# Design review: a minibinder against a bacterial peroxidase

Target, a bacterial peroxidase: MAQPQSGIIPQPHQNALFLILRVRDPAFNGPAVARVVAGVPALVGRAETIDPAAKLVCTVSLGPEFWDVISPGKRPLGLRPFRAIEVGGRSAPSTGGDLLFHIISKRADLNFELATRVRNRLGETVEVMDEVHGFRYLDSRDLTGFIDGTENPKGKERAKVALIGAEDSAFAGGSYVFTQRYIHNLKKWAGVPRKDQEKVIGRRKRDSKELSDRDKPPTAHISRVVIEERGEELEIVRHSFPYGTVSESGLFFIAYSKNPDIPEKMLSRMMGIAGDAMHDHLMDYTRAVSGATFFAPSLAVLRALGSFAGGR

Starting binder: MPPFMTPEERREILRVMRRAVRDNEANRELLALVAKYRKRAVRLGLGGEAKAYFRRLWRAKMAGVRARRAQ

Co-folded model of the target and the binder:
Amino acid sequence: MAQPQSGIIPQPHQNALFLILRVRDPAFNGPAVARVVAGVPALVGRAETIDPAAKLVCTVSLGPEFWDVISPGKRPLGLRPFRAIEVGGRSAPSTGGDLLFHIISKRADLNFELATRVRNRLGETVEVMDEVHGFRYLDSRDLTGFIDGTENPKGKERAKVALIGAEDSAFAGGSYVFTQRYIHNLKKWAGVPRKDQEKVIGRRKRDSKELSDRDKPPTAHISRVVIEERGEELEIVRHSFPYGTVSESGLFFIAYSKNPDIPEKMLSRMMGIAGDAMHDHLMDYTRAVSGATFFAPSLAVLRALGSFAGGR
Amino acid sequence: MPPFMTPEERREILRVMRRAVRDNEANRELLALVAKYRKRAVRLGLGGEAKAYFRRLWRAKMAGVRARRAQ
Repeated sequence: MAQPQSGIIPQPHQNALFLILRVRDPAFNGPAVARVVAGVPALVGRAETIDPAAKLVCTVSLGPEFWDVISPGKRPLGLRPFRAIEVGGRSAPSTGGDLLFHIISKRADLNFELATRVRNRLGETVEVMDEVHGFRYLDSRDLTGFIDGTENPKGKERAKVALIGAEDSAFAGGSYVFTQRYIHNLKKWAGVPRKDQEKVIGRRKRDSKELSDRDKPPTAHISRVVIEERGEELEIVRHSFPYGTVSESGLFFIAYSKNPDIPEKMLSRMMGIAGDAMHDHLMDYTRAVSGATFFAPSLAVLRALGSFAGGR
Repeated sequence: MPPFMTPEERREILRVMRRAVRDNEANRELLALVAKYRKRAVRLGLGGEAKAYFRRLWRAKMAGVRARRAQ
């Protein structure tokens, strides 16, 4: 199997940095940006030597529009723009982006160092659309106080869920990436009694035990995102992190999947457009302000994108 | 029209651009030609003209790519 980039499969670390960029004047800057992007694994390797125990990893991913600038003739079968949703006063906007850097380690300062090196190499060829410094909150809780990541596949299943295989063999070892930045209304949330918060999530707050079917409403978050089709649970590999300041904070949602239909189905059920006239009640306490899709190539495909840089 | 290219060079880059809508080898060729003529234009003090020309060329290419994806 083609080798994937380092940031897709690993289990959680303490800190993440998410950087979403737009390429300026892609007719001129595309080749220079592609050269920097193809060189990211080497930059990661050099930055890792600062402290190998920090387990620095990074995945660079390309948005559908920039992909077509560099590789119009060979495109992953499922690469497409984020589909915006507006329903019932809820919004999942499509804000897009040309590059996503997903940087993870045990050290926030090492994540910043790598991001700085990348930003310096790109210079004026890009502009920053979003920069999010994610942190592990307590025992891996979202800022709502509930354990996050309970629905993630484990072990060898992570690769089976995230990585393209024979279904699109030219892009094997790659993955589709979905991001949304959420801002939580934590004041409104704090006003909800714990037992009602548990019904919103579908789990007990203290120990994360799933509520019984009798106690778990169909509007509970886990009722909306756990989907079975033909006896199989649809899964994604989540790398989401809390982020923010004491005045504005939330969750940076990021997921990897070999099948881009799966995160779209989950979002449709959360938003209330899946045909059963119900929405995820967690959406009453949080608001998405960004939405984007990307493709994270294998190392071989990533290197090949750099060979499109014309001049020496 | 672009003062940094001959008529023959313009015809060539347009042929390559039309192929680049669906073919990565042609796209590599197009990007190489863009870089070549961008360098020439800068040497001649015509960087602004090159910027304008290649923006138009690129809009045409990307419109072709979008049209192909819609099929």

All structures and binding outcomes here are predictions, with no affinity measurements behind them.

## 1. N24Q

Binder N24, in helix 2, hydrogen-bonds to target S71 and the backbone of G73, and lies against K74 in the same loop. If N24Q is introduced, binding is predicted to weaken sharply.

The candidate has no reliable placement on the target. Glutamine keeps the amide but carries it one carbon farther out, so this loop probably requires the shorter reach of asparagine. The starting design remains the parent.

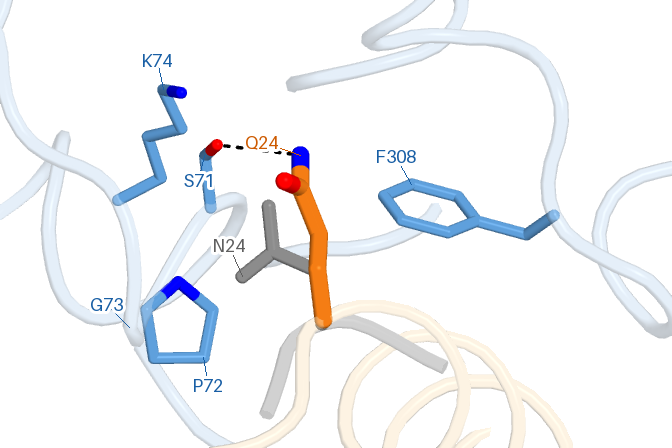
N24Q, with the old side chain in gray, the new one in orange, and target S71, P72, G73, K74 and F308 in blue. Throughout, dashed lines are the polar contacts of just the one model drawn; the discussion ignores those that don't recur across predictions.

## 2. N27R/R28Y

In helix 2, binder N27 hydrogen-bonds to the backbone of target V69 and I70 and touches P72, while binder R28 rests on target F308. With N27R/R28Y, the binder is modelled to grip the target far worse than the parent does.

No dependable complex emerges. Arginine may be too long for the backbone bonds, and tyrosine may fit poorly against target F308, but their effects cannot be separated. Neither is kept.

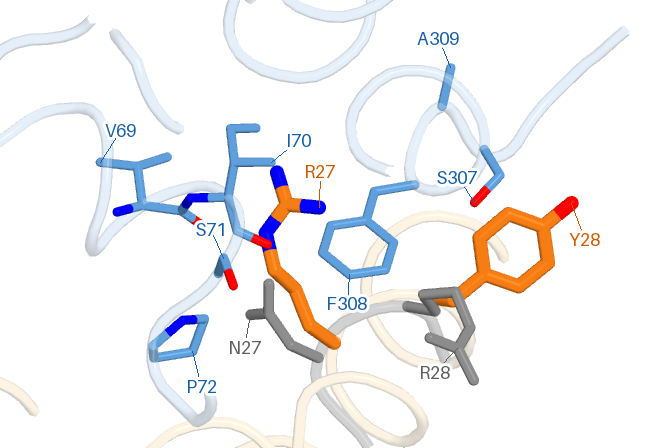
N27R/R28Y overlaid on the parent's pose, near target V69, I70, P72 and F308.

## 3. N27E/R38Y

This candidate changes binder N27, the partner of the target backbone at V69 and I70, along with binder R38, which meets target F28 from farther along helix 2. Consider N27E/R38Y, which is expected to worsen binding greatly.

The binder's position becomes uncertain. Glutamate cannot donate a hydrogen bond to a backbone carbonyl as asparagine can, a plausible cause, although this pair isolates neither substitution. The parent stands.

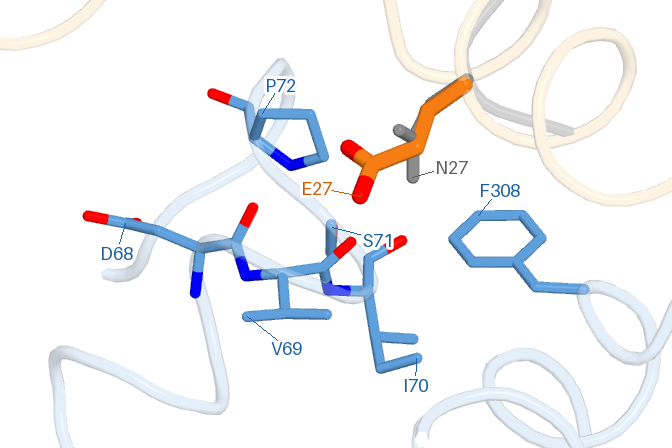
N27E superimposed on the parent's pose, beside target V69, I70, S71 and P72.

## 4. D23L

Binder D23 sits in the loop before helix 2 and only grazes target G73. If D23L is introduced, predicted binding falls steeply.

The model finds no convincing arrangement, and so faint a contact does not explain the loss. Aspartate often caps the start of a helix, so leucine might disturb the turn that positions binder N24. D23 stays.

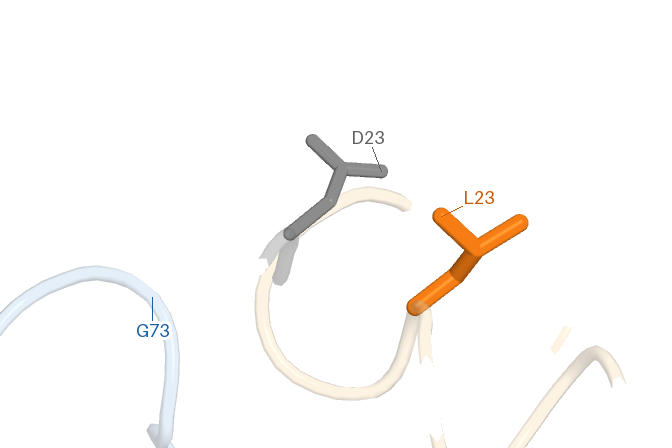
D23L placed on the parent's pose, with target G73.

## 5. N27D

Here binder N27, whose amide bonds to the backbone of target V69 and I70, changes alone. With N27D, the computed grip on the target is far worse.

No trustworthy pose results. Aspartate is nearly the same size as asparagine, which points to chemistry as the likely cause: it replaces a hydrogen-bond donor with a negative charge near backbone carbonyls. The parent keeps N27.

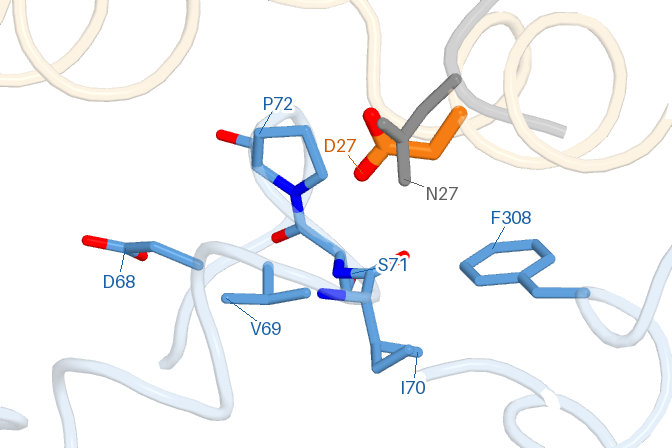
N27D overlaid on the parent's pose, among target D68, V69, I70 and P72.

## 6. R69K

Binder R69, near the end of helix 3, forms a salt bridge with target D68 and lies against target R75 despite their shared charge. Consider R69K, which is predicted to worsen binding severely.

The candidate cannot be placed with confidence. Lysine preserves the charge, so the important feature may be arginine's flat guanidinium group, which can pair with a carboxylate while stacking against another arginine. R69 is retained.

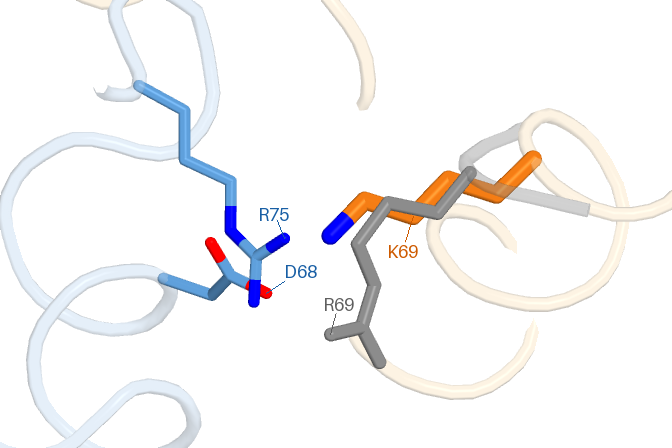
R69K set on the parent's pose, with target D68 and R75.

## 7. F54L

Binder F54, in helix 3, presses against the ring of target F28. If F54L is introduced, binding is predicted to improve greatly.

L54 still meets target F28. Elsewhere, binder V34 gains contact with target F28, binder M62 with target E65, and binder V65 with target P72, while binder K61 loses its hydrogen bond to the backbone of target V69. The smaller leucine probably keeps the patch hydrophobic while letting both helices settle more closely. This candidate becomes the parent.

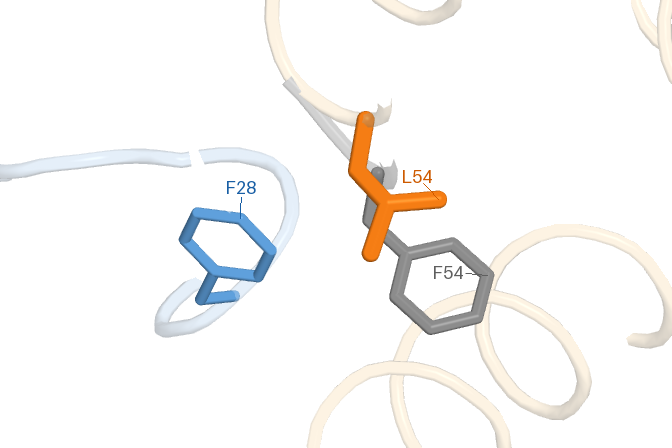
F54L beside target F28.

## 8. W58F

One turn along helix 3, binder W58 covers target A27 and V69. With W58F, the binder is expected to grip far worse than its F54L parent.

The predicted complex is too uncertain to read. In these surroundings, the smaller ring may leave space that neighbouring side chains do not fill. The parent is unchanged.

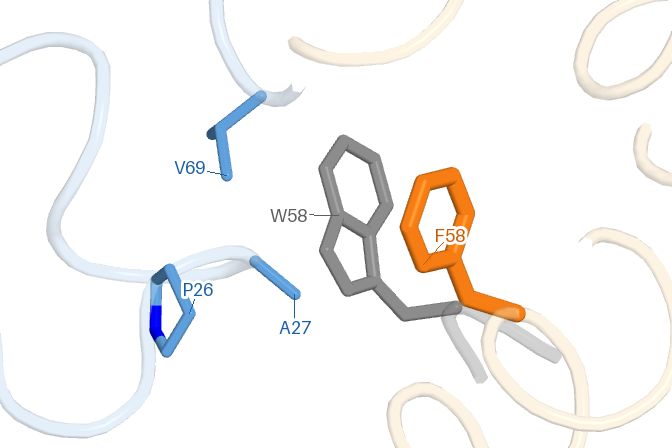
W58F superimposed on the parent's pose, near target P26, A27 and V69.

## 9. R38Y

Binder R38 leans on target F28 and forms no salt bridge with the target. Consider R38Y alone, which improves predicted binding.

Y38 touches the same residue, and no other contacts change. An aromatic ring is probably a better partner for phenylalanine than a flexible, charged chain. This also suggests that N27E drove the loss in candidate 3, although the parent differed there. The new parent carries R38Y/F54L.

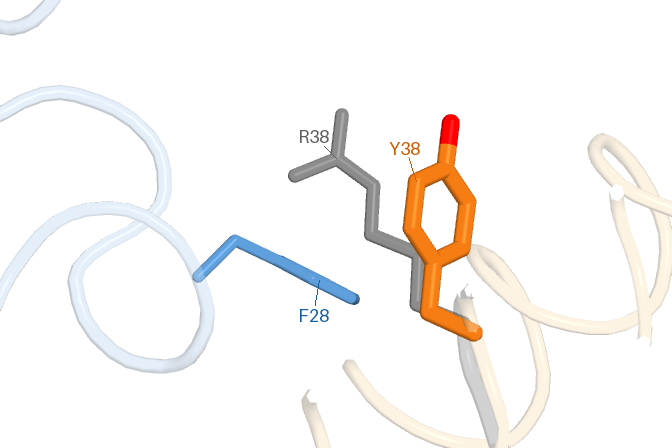
R38Y next to target F28.

## 10. L31N

In the current parent, binder L31 in helix 2 nestles against target A27 and P31. If L31N is introduced, binding is expected to weaken.

N31 keeps target P31, leaves A27, and reaches A309, hydrogen-bonding to its backbone. Binder N24 gains target F308, binder W58 gains target P26, and binder K61 moves its backbone bond from target D68 to V69. Meanwhile, binder V34 loses target A27 and binder M62 loses target E65. The new contacts apparently do not repay the loss of hydrophobic cover around target A27, and L31 stays.

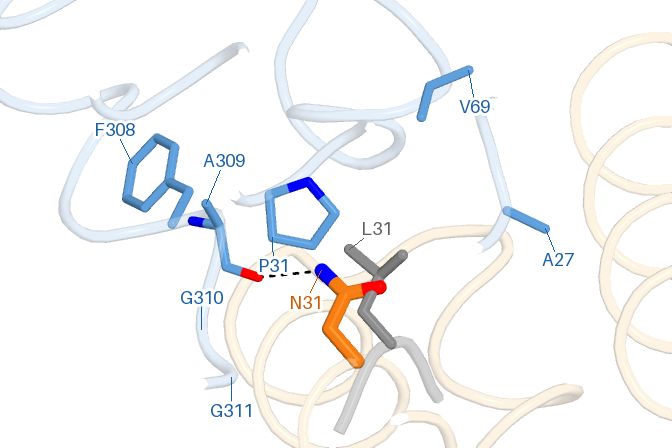
L31N with target A27, P31, F308 and A309.

## 11. V34I

Binder V34, in helix 2, touches target A27 and F28. With V34I, the modelled grip on the target is about the same.

I34 has the same partners. Both side chains are branched and hydrophobic, and the extra carbon seems to fit without adding much in this setting. The parent keeps V34.

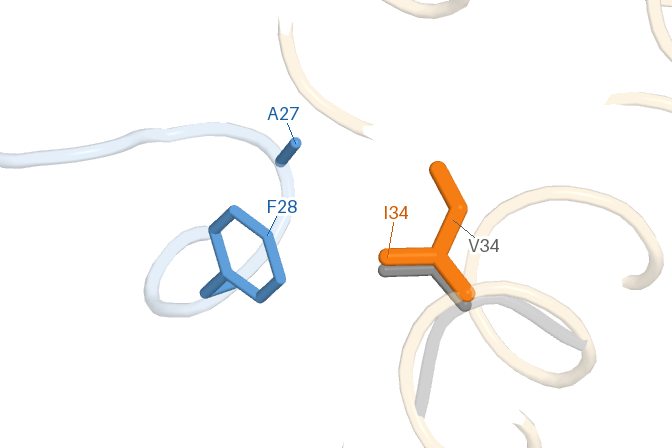
V34I alongside target A27 and F28.

## 12. R22Y/D23P

Binder R22 ends helix 1 and D23 follows in the loop, each only brushing target G73. Consider R22Y/D23P, which is computed to make binding much worse.

No credible binding mode appears, and the marginal contacts offer no explanation. Proline could distort the turn into helix 2, consistent with the sensitivity to D23L, but tyrosine may also contribute. Neither substitution is carried forward.

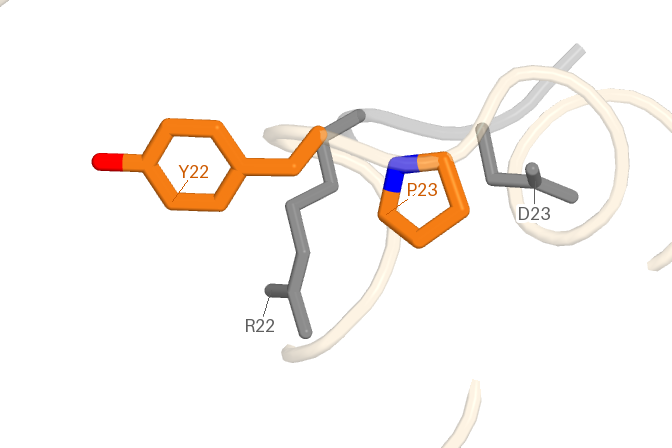
R22Y/D23P, with no target residue near enough to be drawn.

## 13. Y38V

Binder Y38 sets its ring against target F28. If Y38V is introduced, binding is predicted to become far weaker.

The binder no longer has a well-defined position. Valine is hydrophobic but short, whereas tyrosine and arginine both extend to target F28, so reach probably matters here. Y38 remains.

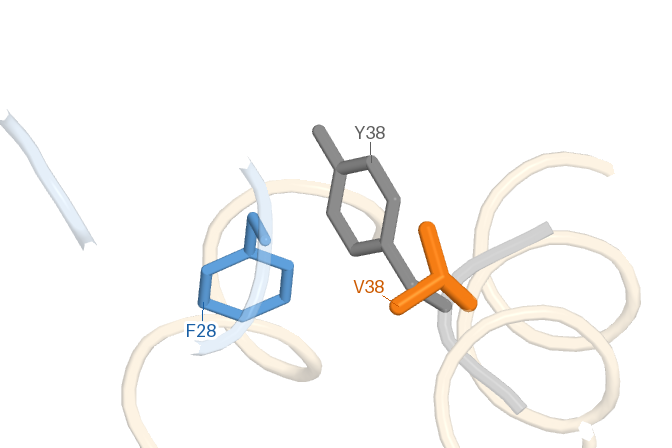
Y38V overlaid on the parent's pose, with target F28.

## 14. R28M

Binder R28 lies against F308, in a loop near the end of the target sequence. With R28M, the predicted grip is much poorer.

M28 makes no consistent contact with the target. Methionine is long and flexible but uncharged, so the loss may reflect an attraction between arginine's positive group and the aromatic ring. The substitution is dropped.

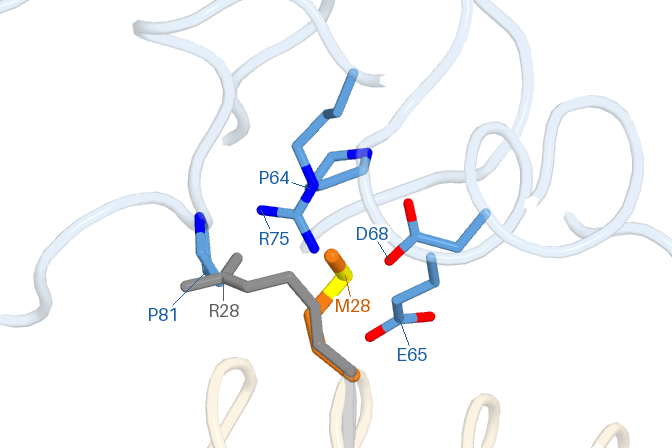
R28M with the parent laid onto the candidate's pose, showing target P64, E65, D68, R75 and P81.

## 15. R28I

The same binder arginine, the partner of target F308, now gives way to a branched side chain. Consider R28I, which worsens modelled binding, though less than R28M does.

I28 still touches target F308, while binder N27 loses its hydrogen bond to the backbone of target I70. Isoleucine seems to preserve some packing without replacing what arginine's charged group offers. The parent retains R28.

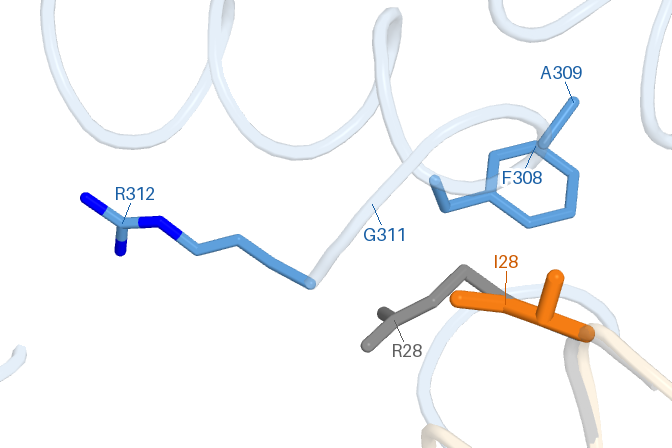
R28I near target F308, A309, G311 and R312.

## 16. N27V

Binder N27 still bonds to the backbone of target V69 and I70 and touches P72 in this parent. If N27V is introduced, binding is expected to weaken greatly.

V27 fits against target I70, P72 and F308, but the hydrogen bonds are gone, and binder V34 loses target A27. As with the acidic replacements, the likely problem is the missing donor, for which nonpolar contact does not compensate. N27 stays.

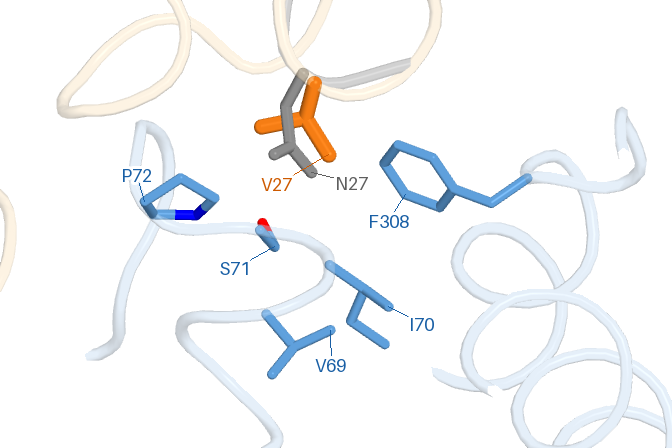
N27V among target V69, I70, S71, P72 and F308.

## 17. V34I/W58F

Binder V34 touches target A27 and F28 from helix 2, while binder W58 meets target A27 and V69 from helix 3. With V34I/W58F, the binder is predicted to grip the target better.

Both new residues keep those partners. Binder L31 gains target F308 and binder K61 gains a backbone bond to target V69, while binder N27 loses its bond to target I70. Since both positions border target A27, the larger isoleucine may fill space freed by the smaller ring. V34I alone is neutral, and W58F alone is strongly unfavorable in a parent lacking Y38, so that tyrosine may also contribute to the difference. Both substitutions are kept.

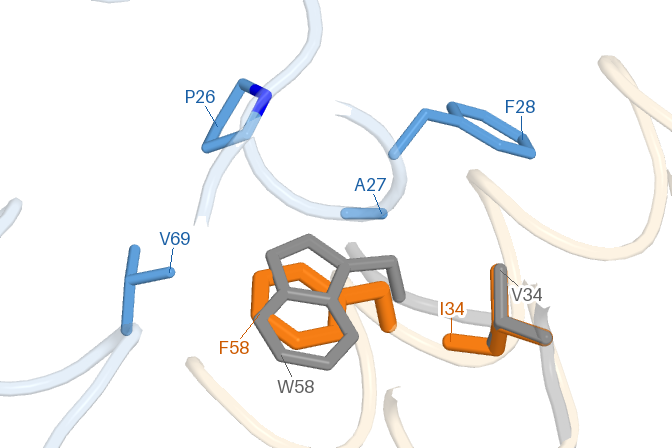
V34I/W58F with target P26, A27, F28 and V69.

## The best design and what the target favors

The best design is candidate 17, which carries V34I/R38Y/F54L/W58F and is predicted to bind far better than the start.

Final binder: MPPFMTPEERREILRVMRRAVRDNEANRELLALIAKYYKRAVRLGLGGEAKAYLRRLFRAKMAGVRARRAQ

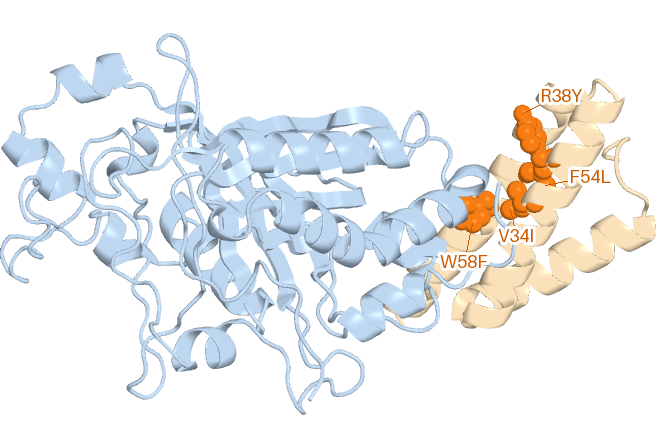
The whole final complex, with the target in pale blue, the binder in pale orange, and side chains that differ from the start as orange spheres.

The predictions favor a closely fitted hydrophobic patch around target A27, F28, P31 and V69. On the binder, that means leucine at 31, a long aromatic residue at 38, leucine over phenylalanine at 54, and isoleucine at 34 paired with phenylalanine at 58. Sizes within this patch are best judged together.

Around the patch, they favor specific polar side chains. Binder N24 and N27 supply short amides to the target stretch from V69 to G73, and binder R28 meets target F308. Binder R69 pairs with target D68, where lysine is a poor replacement. Binder K51 and R55 form salt bridges with target D25, binder R66 pairs with target E65, and binder K61 and R68 bond to the target backbone, although no candidate tests these residues.

The predictions argue against lengthening binder residue 24, replacing the amide at 27, removing arginine from 28 or 69, making 31 polar, shortening 38, or disturbing the turn at D23, however little it touches the target.